# Designing a minibinder against a putative O-methyltransferase

The target was a putative O-methyltransferase from Actinomycetes.

Target sequence: MPRVESGVAARDRLRADSRLRPPRHASRLSVPTDPSHQSARRCPIATVAGSGNSTAQALQFAESYVTEDLVLRTARALAHEVGVDAVTPGAGAALRLLAAAGNARAVVEIGTGTGVSGVWLLRGMRPDGVLTTIDVEVEHQRIARRLFQEAGFASGRTRIITGRALDVLPRLADGAYDLVFVDAEATGFAACVDAALRLLRPGGVLALNGALAGGRIGDPAARDVETVTVRETIKAIRESEHWVPALLPVGHGLLAAVKG

Starting binder sequence: MVSKEEAKDVLEKALPDLEFERDSDFEDGIYIFVFKMSDDDDPNTIPGEIKLGDYVFVFFVFRRDDDDDDDRPRYIVLIIVRKRRRRR

The two are predicted to dock like this:
Amino acid sequence: MPRVESGVAARDRLRADSRLRPPRHASRLSVPTDPSHQSARRCPIATVAGSGNSTAQALQFAESYVTEDLVLRTARALAHEVGVDAVTPGAGAALRLLAAAGNARAVVEIGTGTGVSGVWLLRGMRPDGVLTTIDVEVEHQRIARRLFQEAGFASGRTRIITGRALDVLPRLADGAYDLVFVDAEATGFAACVDAALRLLRPGGVLALNGALAGGRIGDPAARDVETVTVRETIKAIRESEHWVPALLPVGHGLLAAVKG
Amino acid sequence: MVSKEEAKDVLEKALPDLEFERDSDFEDGIYIFVFKMSDDDDPNTIPGEIKLGDYVFVFFVFRRDDDDDDDRPRYIVLIIVRKRRRRR
Repeated sequence: MPRVESGVAARDRLRADSRLRPPRHASRLSVPTDPSHQSARRCPIATVAGSGNSTAQALQFAESYVTEDLVLRTARALAHEVGVDAVTPGAGAALRLLAAAGNARAVVEIGTGTGVSGVWLLRGMRPDGVLTTIDVEVEHQRIARRLFQEAGFASGRTRIITGRALDVLPRLADGAYDLVFVDAEATGFAACVDAALRLLRPGGVLALNGALAGGRIGDPAARDVETVTVRETIKAIRESEHWVPALLPVGHGLLAAVKG
Repeated sequence: MVSKEEAKDVLEKALPDLEFERDSDFEDGIYIFVFKMSDDDDPNTIPGEIKLGDYVFVFFVFRRDDDDDDDRPRYIVLIIVRKRRRRR
């Protein structure tokens, strides 16, 4: 079937509807222990270099702590096929946690992709909540729509808008949203953060993907436009009285900030 | 169970002139193929589903917008194989 050429249409503003929050997912209580761990902080053969090896292993463990199911793995494989960088599983689990902790009903996602983050967000949201998700790539959104359905979400749970974020976001209602997730190119971060401040209710959450600039954020020699833009953006959030931020070291960095 | 090769054969029955580029499979019953079509072929001829024996093969075809210089569009087909049910 040729793709549906129903056109790219911006949707009207979405209003939150207050509902009881769904039950939380059961989490495992056990913490895996490193089977190679020796009892000594002072093992004679231990290397204490602040080594990336043991830190990298811990971060990788955290990335796989909440496993992705078949729908998420399929969405991720399709993201790879169409050249979309999906959030990592650890970042996705953090998004679900943020949505669940905030009892989110109205969520905006900038960057639909093939649906990976959207599924994670929907799974944390209230069962009567609505995810508004924005992307320029209508064919990627057709994939996402199908995977939202395969994940068990009725079409009324999602509002899929094809368009440039900065054209769509002004049409969304002020103060109406519980969570805004930004998964856009770094050059758009400042404008998306400004829009998120307008869109979020007091106590709502901004989540910004890629806040470590692929690991370059701490390298003073990295002066490419992306890295500089990310530095400026996260600095502005840290210094702002509007935000209560934390930079989570999952994936490529997930900055979470509560609107004060 | 239905193998990736069996799913590919079912797809080729519907449209035999596909030029496959790569494939992936996940747990039994979900397969992804990337292919190009002949200029004479129409992706609309791929049915939404095919019943074969105890199984239903459900097809979702997506066009890949390709920034490369290749003239022919690439397609991604997601095949979900389900055991036939009497009622849903």

All structures and effects on binding described here were computed predictions, and none was measured.

## The binder's first two strands

The first mutant changed the binder's arginine 22 to tyrosine, valine 34 to alanine and aspartate 42 to alanine. Its predicted binding strength was lower than that of the starting binder, which remained the working design. Arg22, on strand 1, had formed a salt bridge with the target's Glu81, and Val34, on strand 2, had rested against the same residue. Loop residue Asp42 had no stable contact. The mutant could not be placed reliably, perhaps because tyrosine lacks the positive charge and alanine offers less surface.

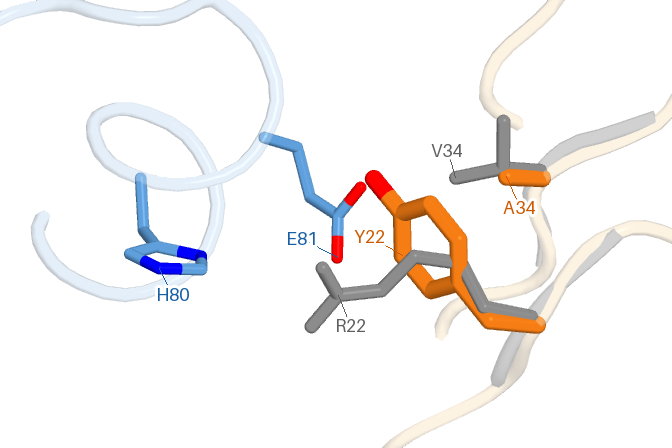
Arginine 22 to tyrosine and valine 34 to alanine near the target's His80 and Glu81, overlaid on the earlier pose, with old side chains gray, new ones orange and target residues blue. Only one of the repeated predictions is pictured each time, with dashes for its possible hydrogen bonds; the text counts only contacts that most of the models share.

Changing isoleucine 32 to histidine, asparagine 44 to methionine and valine 61 to aspartate was expected to leave the binder less able to bind, and the mutant was set aside. Ile32, on strand 2, had touched the target's Leu78, while the backbone of Val61, on strand 4, had hydrogen-bonded to the target's Arg142. Asn44 lay in a loop without a steady partner. No dependable complex emerged. Histidine may have been too polar for the leucine, and aspartate generally favors strands less than valine does.

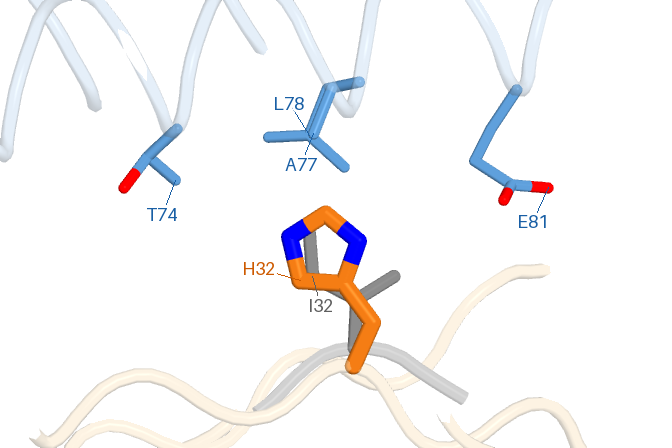
Isoleucine 32 to histidine near the target's Thr74, Ala77, Leu78 and Glu81, overlaid on the earlier pose.

The next mutant combined phenylalanine 26 to isoleucine, glycine 48 to aspartate and arginine 88 to asparagine. On this prediction, binding would be stronger, and it became the working design. The binder adopted a different orientation. On strand 1, Phe26 had lain against the target's Arg73 and Ala77, whereas Ile26 met Arg73 and Thr74. Asp48 gave a previously unengaged loop position a salt bridge to the target's Arg142, and position 88 stayed out of contact. The new charge pair was a plausible contributor, though it was not tested alone.

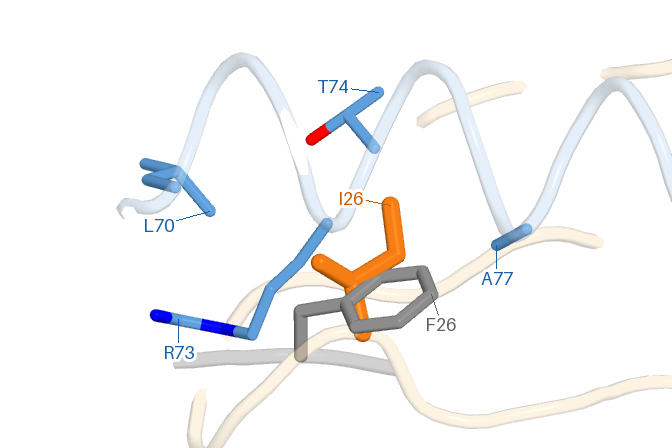
Phenylalanine 26 to isoleucine beside the target's Leu70, Arg73, Thr74 and Ala77.

## The contacts around the target's Arg73 and Leu78

Predicted binding strength for glutamate 27 to tyrosine, made alone, was far lower than for the working design, so it was dropped. Glu27, on strand 1, had leaned on the target's Leu70 and formed a salt bridge with its Arg73. With tyrosine, the binder found no convincing placement. This site seemed to suit a flexible polar side chain better than a bulky ring.

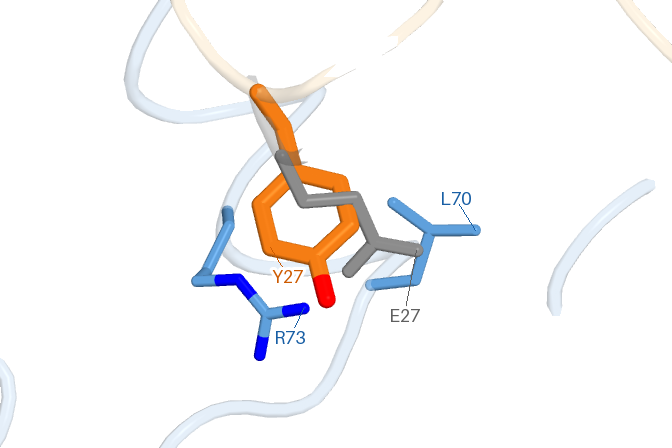
Glutamate 27 to tyrosine near the target's Leu70 and Arg73, overlaid on the earlier pose.

Glutamate 27 to lysine, phenylalanine 60 to tyrosine and phenylalanine 62 to arginine were together predicted to leave the binder much less able to bind, and were discarded. On strand 4, Phe60 had contacted the target's Arg142, Ile143 and Arg146, and Phe62 its Val82, Glu139, His140 and Ile143. The new arrangement was uncertain. Lysine would bring a positive charge toward the target's Arg73, and arginine would put another on a partly hydrophobic surface, so either could have contributed.

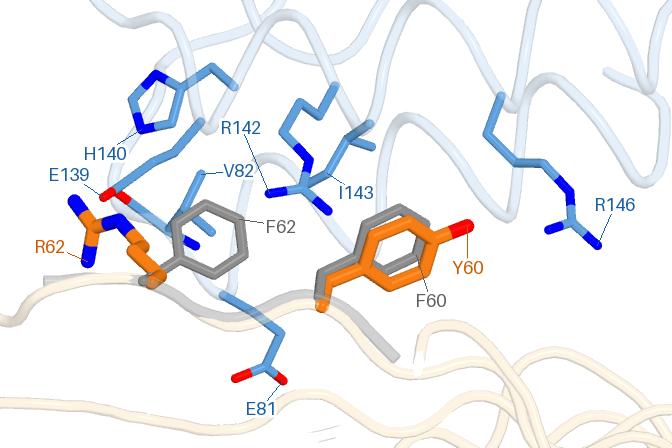
Phenylalanine 60 to tyrosine and phenylalanine 62 to arginine, overlaid on the earlier pose, with target residues including Val82, His140, Ile143 and Arg146.

Glutamate 27 to lysine was then paired with aspartate 48 to serine and glutamate 49 to proline. On this prediction, binding would be far weaker, and the working design stood. The binder's Glu27, Asp48 and Glu49 had formed salt bridges with the target's Arg73, Arg142 and Arg146, respectively. Removing these acids probably spoiled the charge match, and proline may have disturbed strand 3. No reliable complex was obtained.

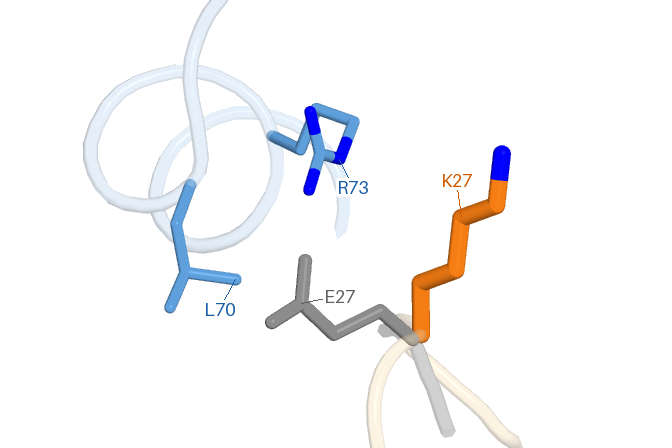
Glutamate 27 to lysine with the target's Leu70 and Arg73.

Another mutant carried glutamate 27 to glutamine, valine 58 to leucine and arginine 63 to leucine. Its computed binding strength was lower than the working design's, and it was not kept. Gln27 replaced the salt bridge to the target's Arg73 with a hydrogen bond. On strand 4, Leu58 only grazed the target's Arg146, where valine had sat snugly, and Leu63 preserved a backbone hydrogen bond to the target's Glu139. As the binder moved, its Asp48 and Phe59 gained backbone hydrogen bonds to Arg146, but its Glu49 lost the salt bridge there. These mixed changes singled out no cause.

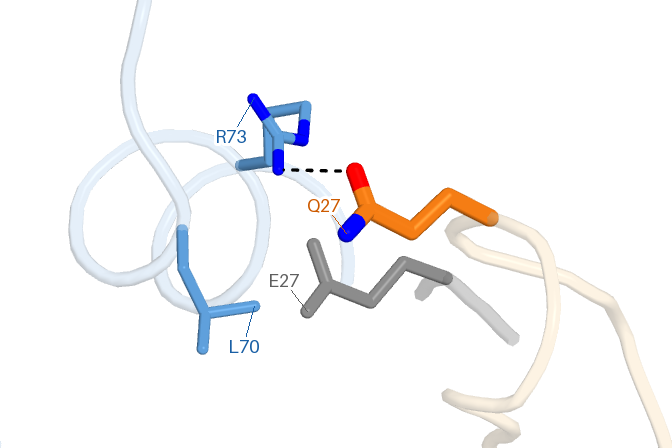
Glutamate 27 to glutamine beside the target's Leu70 and Arg73.

Isoleucine 32 to valine, valine 34 to isoleucine and arginine 63 to proline were expected to leave the binder far less able to bind, and were rejected. Ile32 had contacted the target's Ala77, Leu78 and Glu81, with Val34 just brushing Glu81. The mutant had no trustworthy placement. The strand 2 substitutions were conservative, making proline the likelier cause: it lacks a backbone amide hydrogen and could disrupt strand 4 where Arg63 had bonded to the target's Glu139.

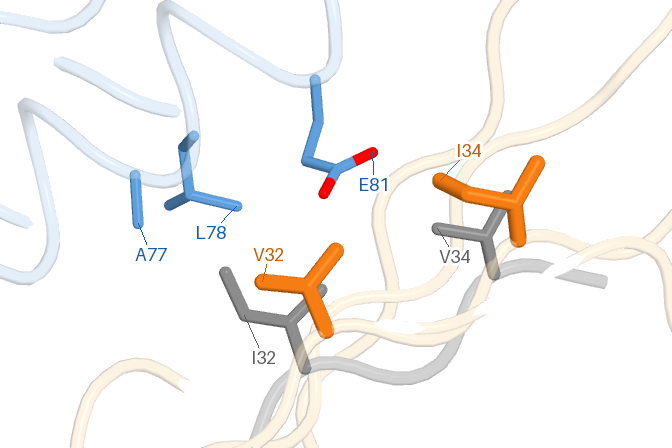
Isoleucine 32 to valine and valine 34 to isoleucine near the target's Ala77, Leu78 and Glu81, overlaid on the earlier pose.

## Strand 4 and its surroundings

Glutamate 27 to glutamine and valine 58 to leucine returned, now with phenylalanine 62 to tyrosine. On this prediction, binding would be stronger, and the mutant became the working design. Tyr62 kept the ring's contacts with the target's Val82, Glu139 and His140, gave up Ile143 and added a hydrogen bond to His140. Gln27 hydrogen-bonded to the target's Arg73, while Leu58 skimmed its Arg146 and Glu150. With the binder repositioned, Asp48 formed a salt bridge to the target's Arg146. The comparison with the earlier Gln27 and Leu58 mutant suggested that gaining Tyr62, retaining Arg63 or both made the difference.

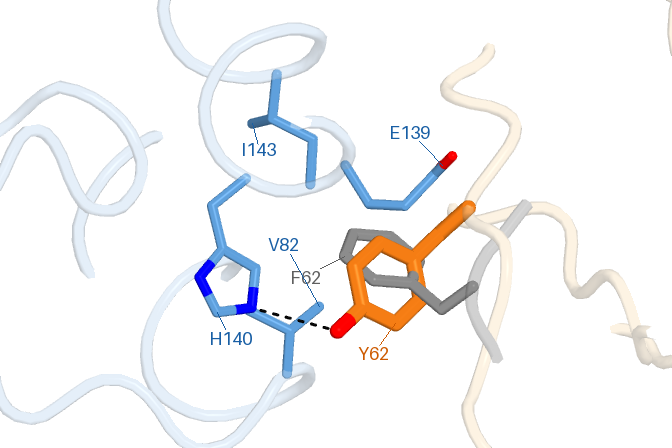
Phenylalanine 62 to tyrosine among the target's Val82, Glu139, His140 and Ile143.

With isoleucine 26 to glutamine, aspartate 48 to glutamine and arginine 85 to phenylalanine, predicted binding strength was about level with the working design, which was retained. Gln26 touched the target's Ala77 as isoleucine had. Gln48 kept a backbone hydrogen bond to the target's Arg146 but lost the salt bridge. Phe85, at a formerly unengaged loop position, reached the target's Leu70 and Val71. That hydrophobic contact may have offset the missing charge pair.

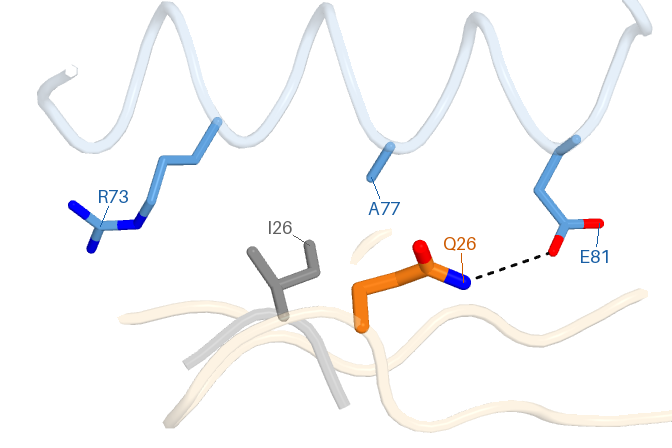
Isoleucine 26 to glutamine near the target's Arg73, Ala77 and Glu81.

Phenylalanine 60 to serine, on its own, was predicted to leave the binder much less able to bind, and was abandoned. Phe60 had nestled among the target's Leu78, Ile143, Arg146 and Leu147, spanning two helices. With serine, no credible complex formed. A small polar side chain presumably could not fill this largely hydrophobic site.

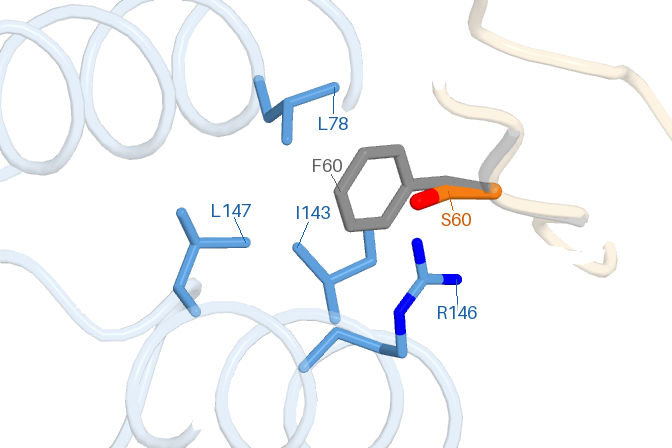
Phenylalanine 60 to serine with the target's Leu78, Ile143, Arg146 and Leu147, overlaid on the earlier pose.

Leucine 58 to glutamine was also made alone. On this prediction, it would make binding stronger, and it joined the working design. Leucine had made only glancing contact with the target's Arg146 and Glu150, and glutamine lightly touched Glu150 as the binder shifted. A polar amide may suit these charged surroundings better, although such faint contacts did not explain the gain.

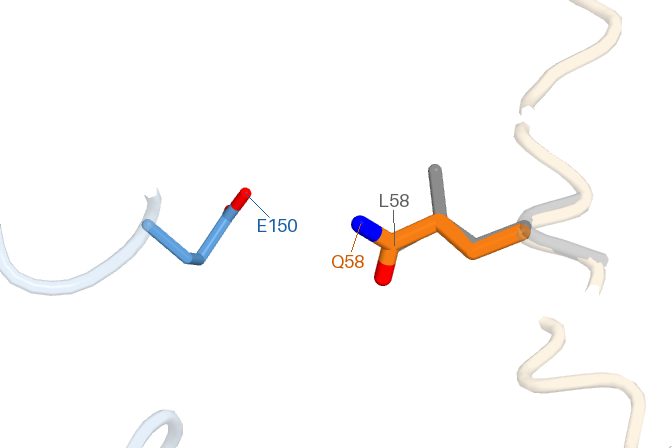
Leucine 58 to glutamine near the target's Glu150, with the old binder overlaid on the new pose.

For isoleucine 26 to proline, phenylalanine 60 to tyrosine and arginine 72 to histidine, computed binding strength was lower than for the working design, which stayed in place. The binder moved, and Pro26 kept the target's Ala77 but lost its Arg73. Tyr60 held the phenylalanine's contacts and added a hydrogen bond to the target's Glu150, while loop position 72 remained unengaged. Proline may have strained strand 1, or the partly buried hydroxyl may have cost more than its bond returned.

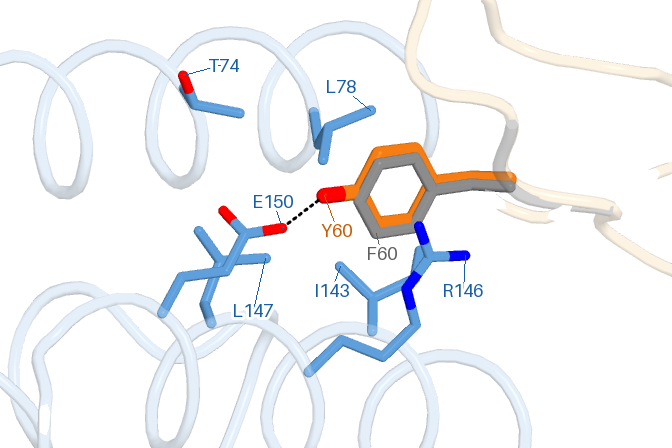
Phenylalanine 60 to tyrosine among the target's Thr74, Leu78, Ile143, Arg146, Leu147 and Glu150.

## Position 63 and strand 5

Proline 43 to glycine, arginine 63 to tyrosine and arginine 82 to histidine were expected to leave the binder far less able to bind, and were not adopted. Tyr63 still touched the target's Glu139 but lost the backbone hydrogen bond. Loop position 43 had no stable contact either way, and His82, on strand 5, grazed the target's Leu70 as arginine had. The binder shifted, and its Phe60 lost the target's Leu147. Looser anchoring of strand 4 may have contributed.

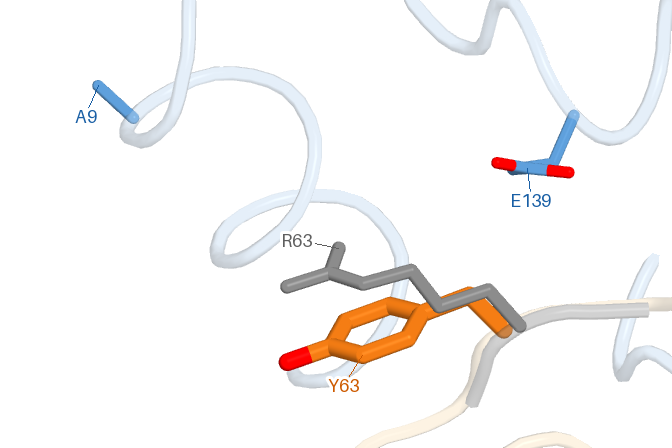
Arginine 63 to tyrosine with the target's Ala9 and Glu139.

Glutamate 21 to leucine, isoleucine 30 to valine and leucine 78 to phenylalanine came next. On this prediction, binding would be stronger, and all were carried into the working design. On strand 5, the binder's Phe78 kept contact with the target's Leu78 and Glu81 and extended to its Val82. Val30, on strand 2, still met the target's Leu70, and position 21 had no lasting contact. In the adjusted complex, the binder's Arg82 gained a salt bridge to the target's Glu150, though Phe60 lost the target's Leu147. The larger ring plausibly filled more hydrophobic space, but its effect was not isolated.

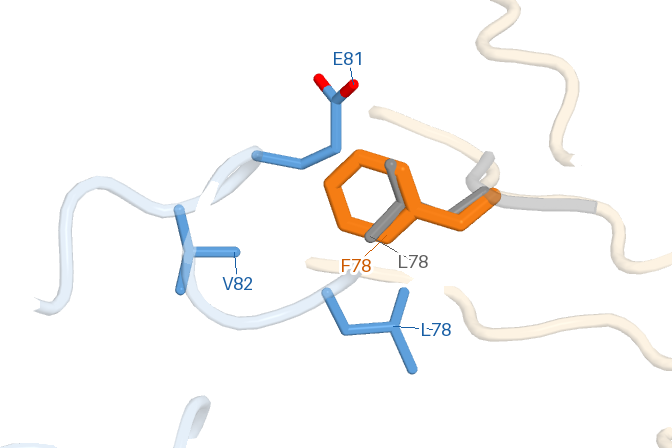
The binder's leucine 78 to phenylalanine beside the target's Leu78, Glu81 and Val82.

Predicted binding strength for aspartate 28 to proline, phenylalanine 59 to methionine and arginine 63 to leucine was far below the working design's, and the mutant was discarded. Loop residue Asp28 had no steady partner, while Phe59 and Arg63 had made backbone hydrogen bonds to the target's Arg146 and Glu139, respectively. The mutant could not be positioned with confidence. Methionine and leucine can make the same backbone bonds, so the contacts alone did not explain the drop.

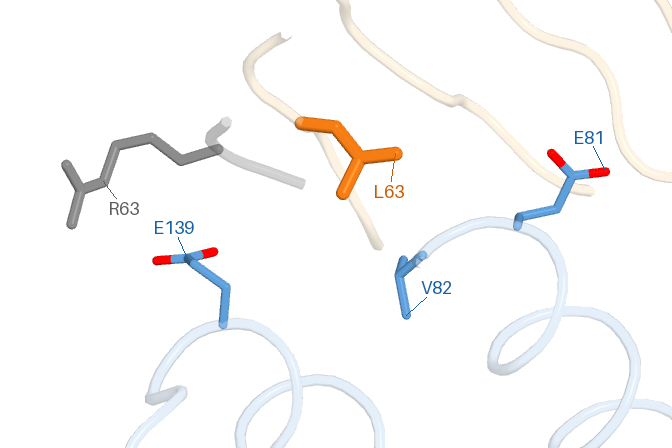
Arginine 63 to leucine near the target's Glu81, Val82 and Glu139, overlaid on the earlier pose.

Glutamate 49 to arginine, arginine 63 to leucine and arginine 74 to lysine were predicted to leave the binder much less able to bind, so the working design was unchanged. Position 49, by then out of contact, gained a salt bridge to the target's Glu150, but the binder shifted and its Arg82 lost that same partner. Leu63 only brushed the target's Glu139, without the backbone hydrogen bond, and loop position 74 stayed unengaged. Trading one salt bridge for another apparently did not compensate for the looser contact at position 63.

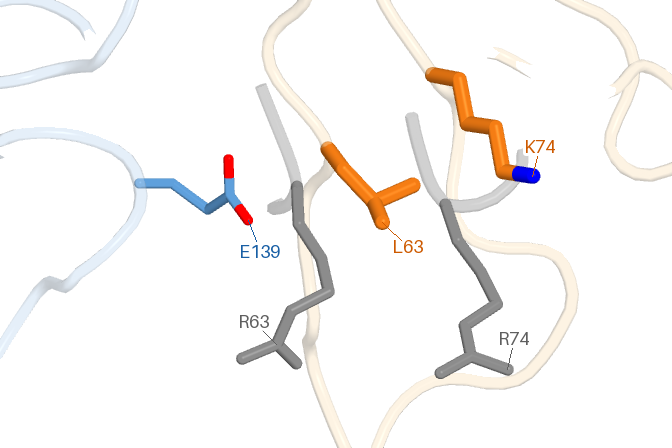
Arginine 63 to leucine and arginine 74 to lysine, with the target's Glu139.

## What this target wants from a binder

The best design had a confidently modelled interface and was predicted to bind far better than the starting binder. It carried Leu21, Ile26, Gln27, Val30, Asp48, Gln58, Tyr62, Phe78 and Asn88.

Final binder sequence: MVSKEEAKDVLEKALPDLEFLRDSDIQDGVYIFVFKMSDDDDPNTIPDEIKLGDYVFQFFVYRRDDDDDDDRPRYIVFIIVRKRRRRN

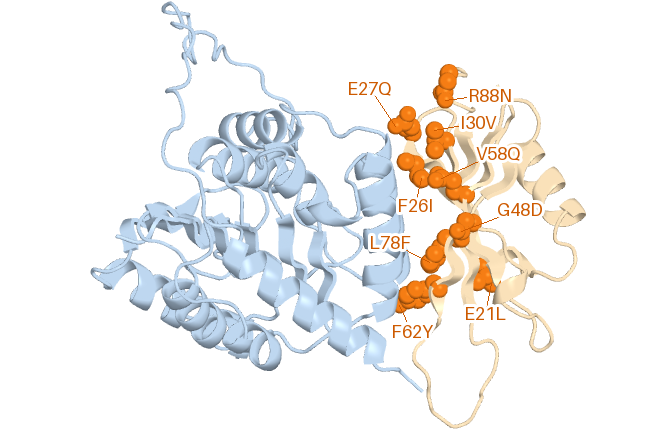
The whole final complex, with the target pale blue, the binder pale orange and side chains that differ from the start as orange spheres.

The predictions favored aromatic side chains across the target's helices: the binder's Phe60 against Leu78, Ile143 and Arg146, its Tyr62 hydrogen-bonded to His140, and its Phe78 against Leu78, Glu81 and Val82. Aliphatic residues at binder positions 26, 30, 32 and 34 covered the target's helix from Leu70 to Glu81.

Around these, the predictions favored complementary polar groups. Binder position 27 suited glutamate or glutamine near the target's Arg73, and position 58 suited glutamine, which finally hydrogen-bonded to the target's Glu150. The binder's Arg22, Asp48 and Arg82 paired with the target's Glu81, Arg146 and Glu150, respectively, while its backbone at positions 59 and 63 held the target's Arg146 and Glu139.

The clearest substitutions to avoid were serine at binder position 60 and tyrosine at 27, each strongly disfavored alone. Lysine at 27, proline within strands and any replacement of Arg63 also accompanied weaker predicted binding, though only in combination with other substitutions.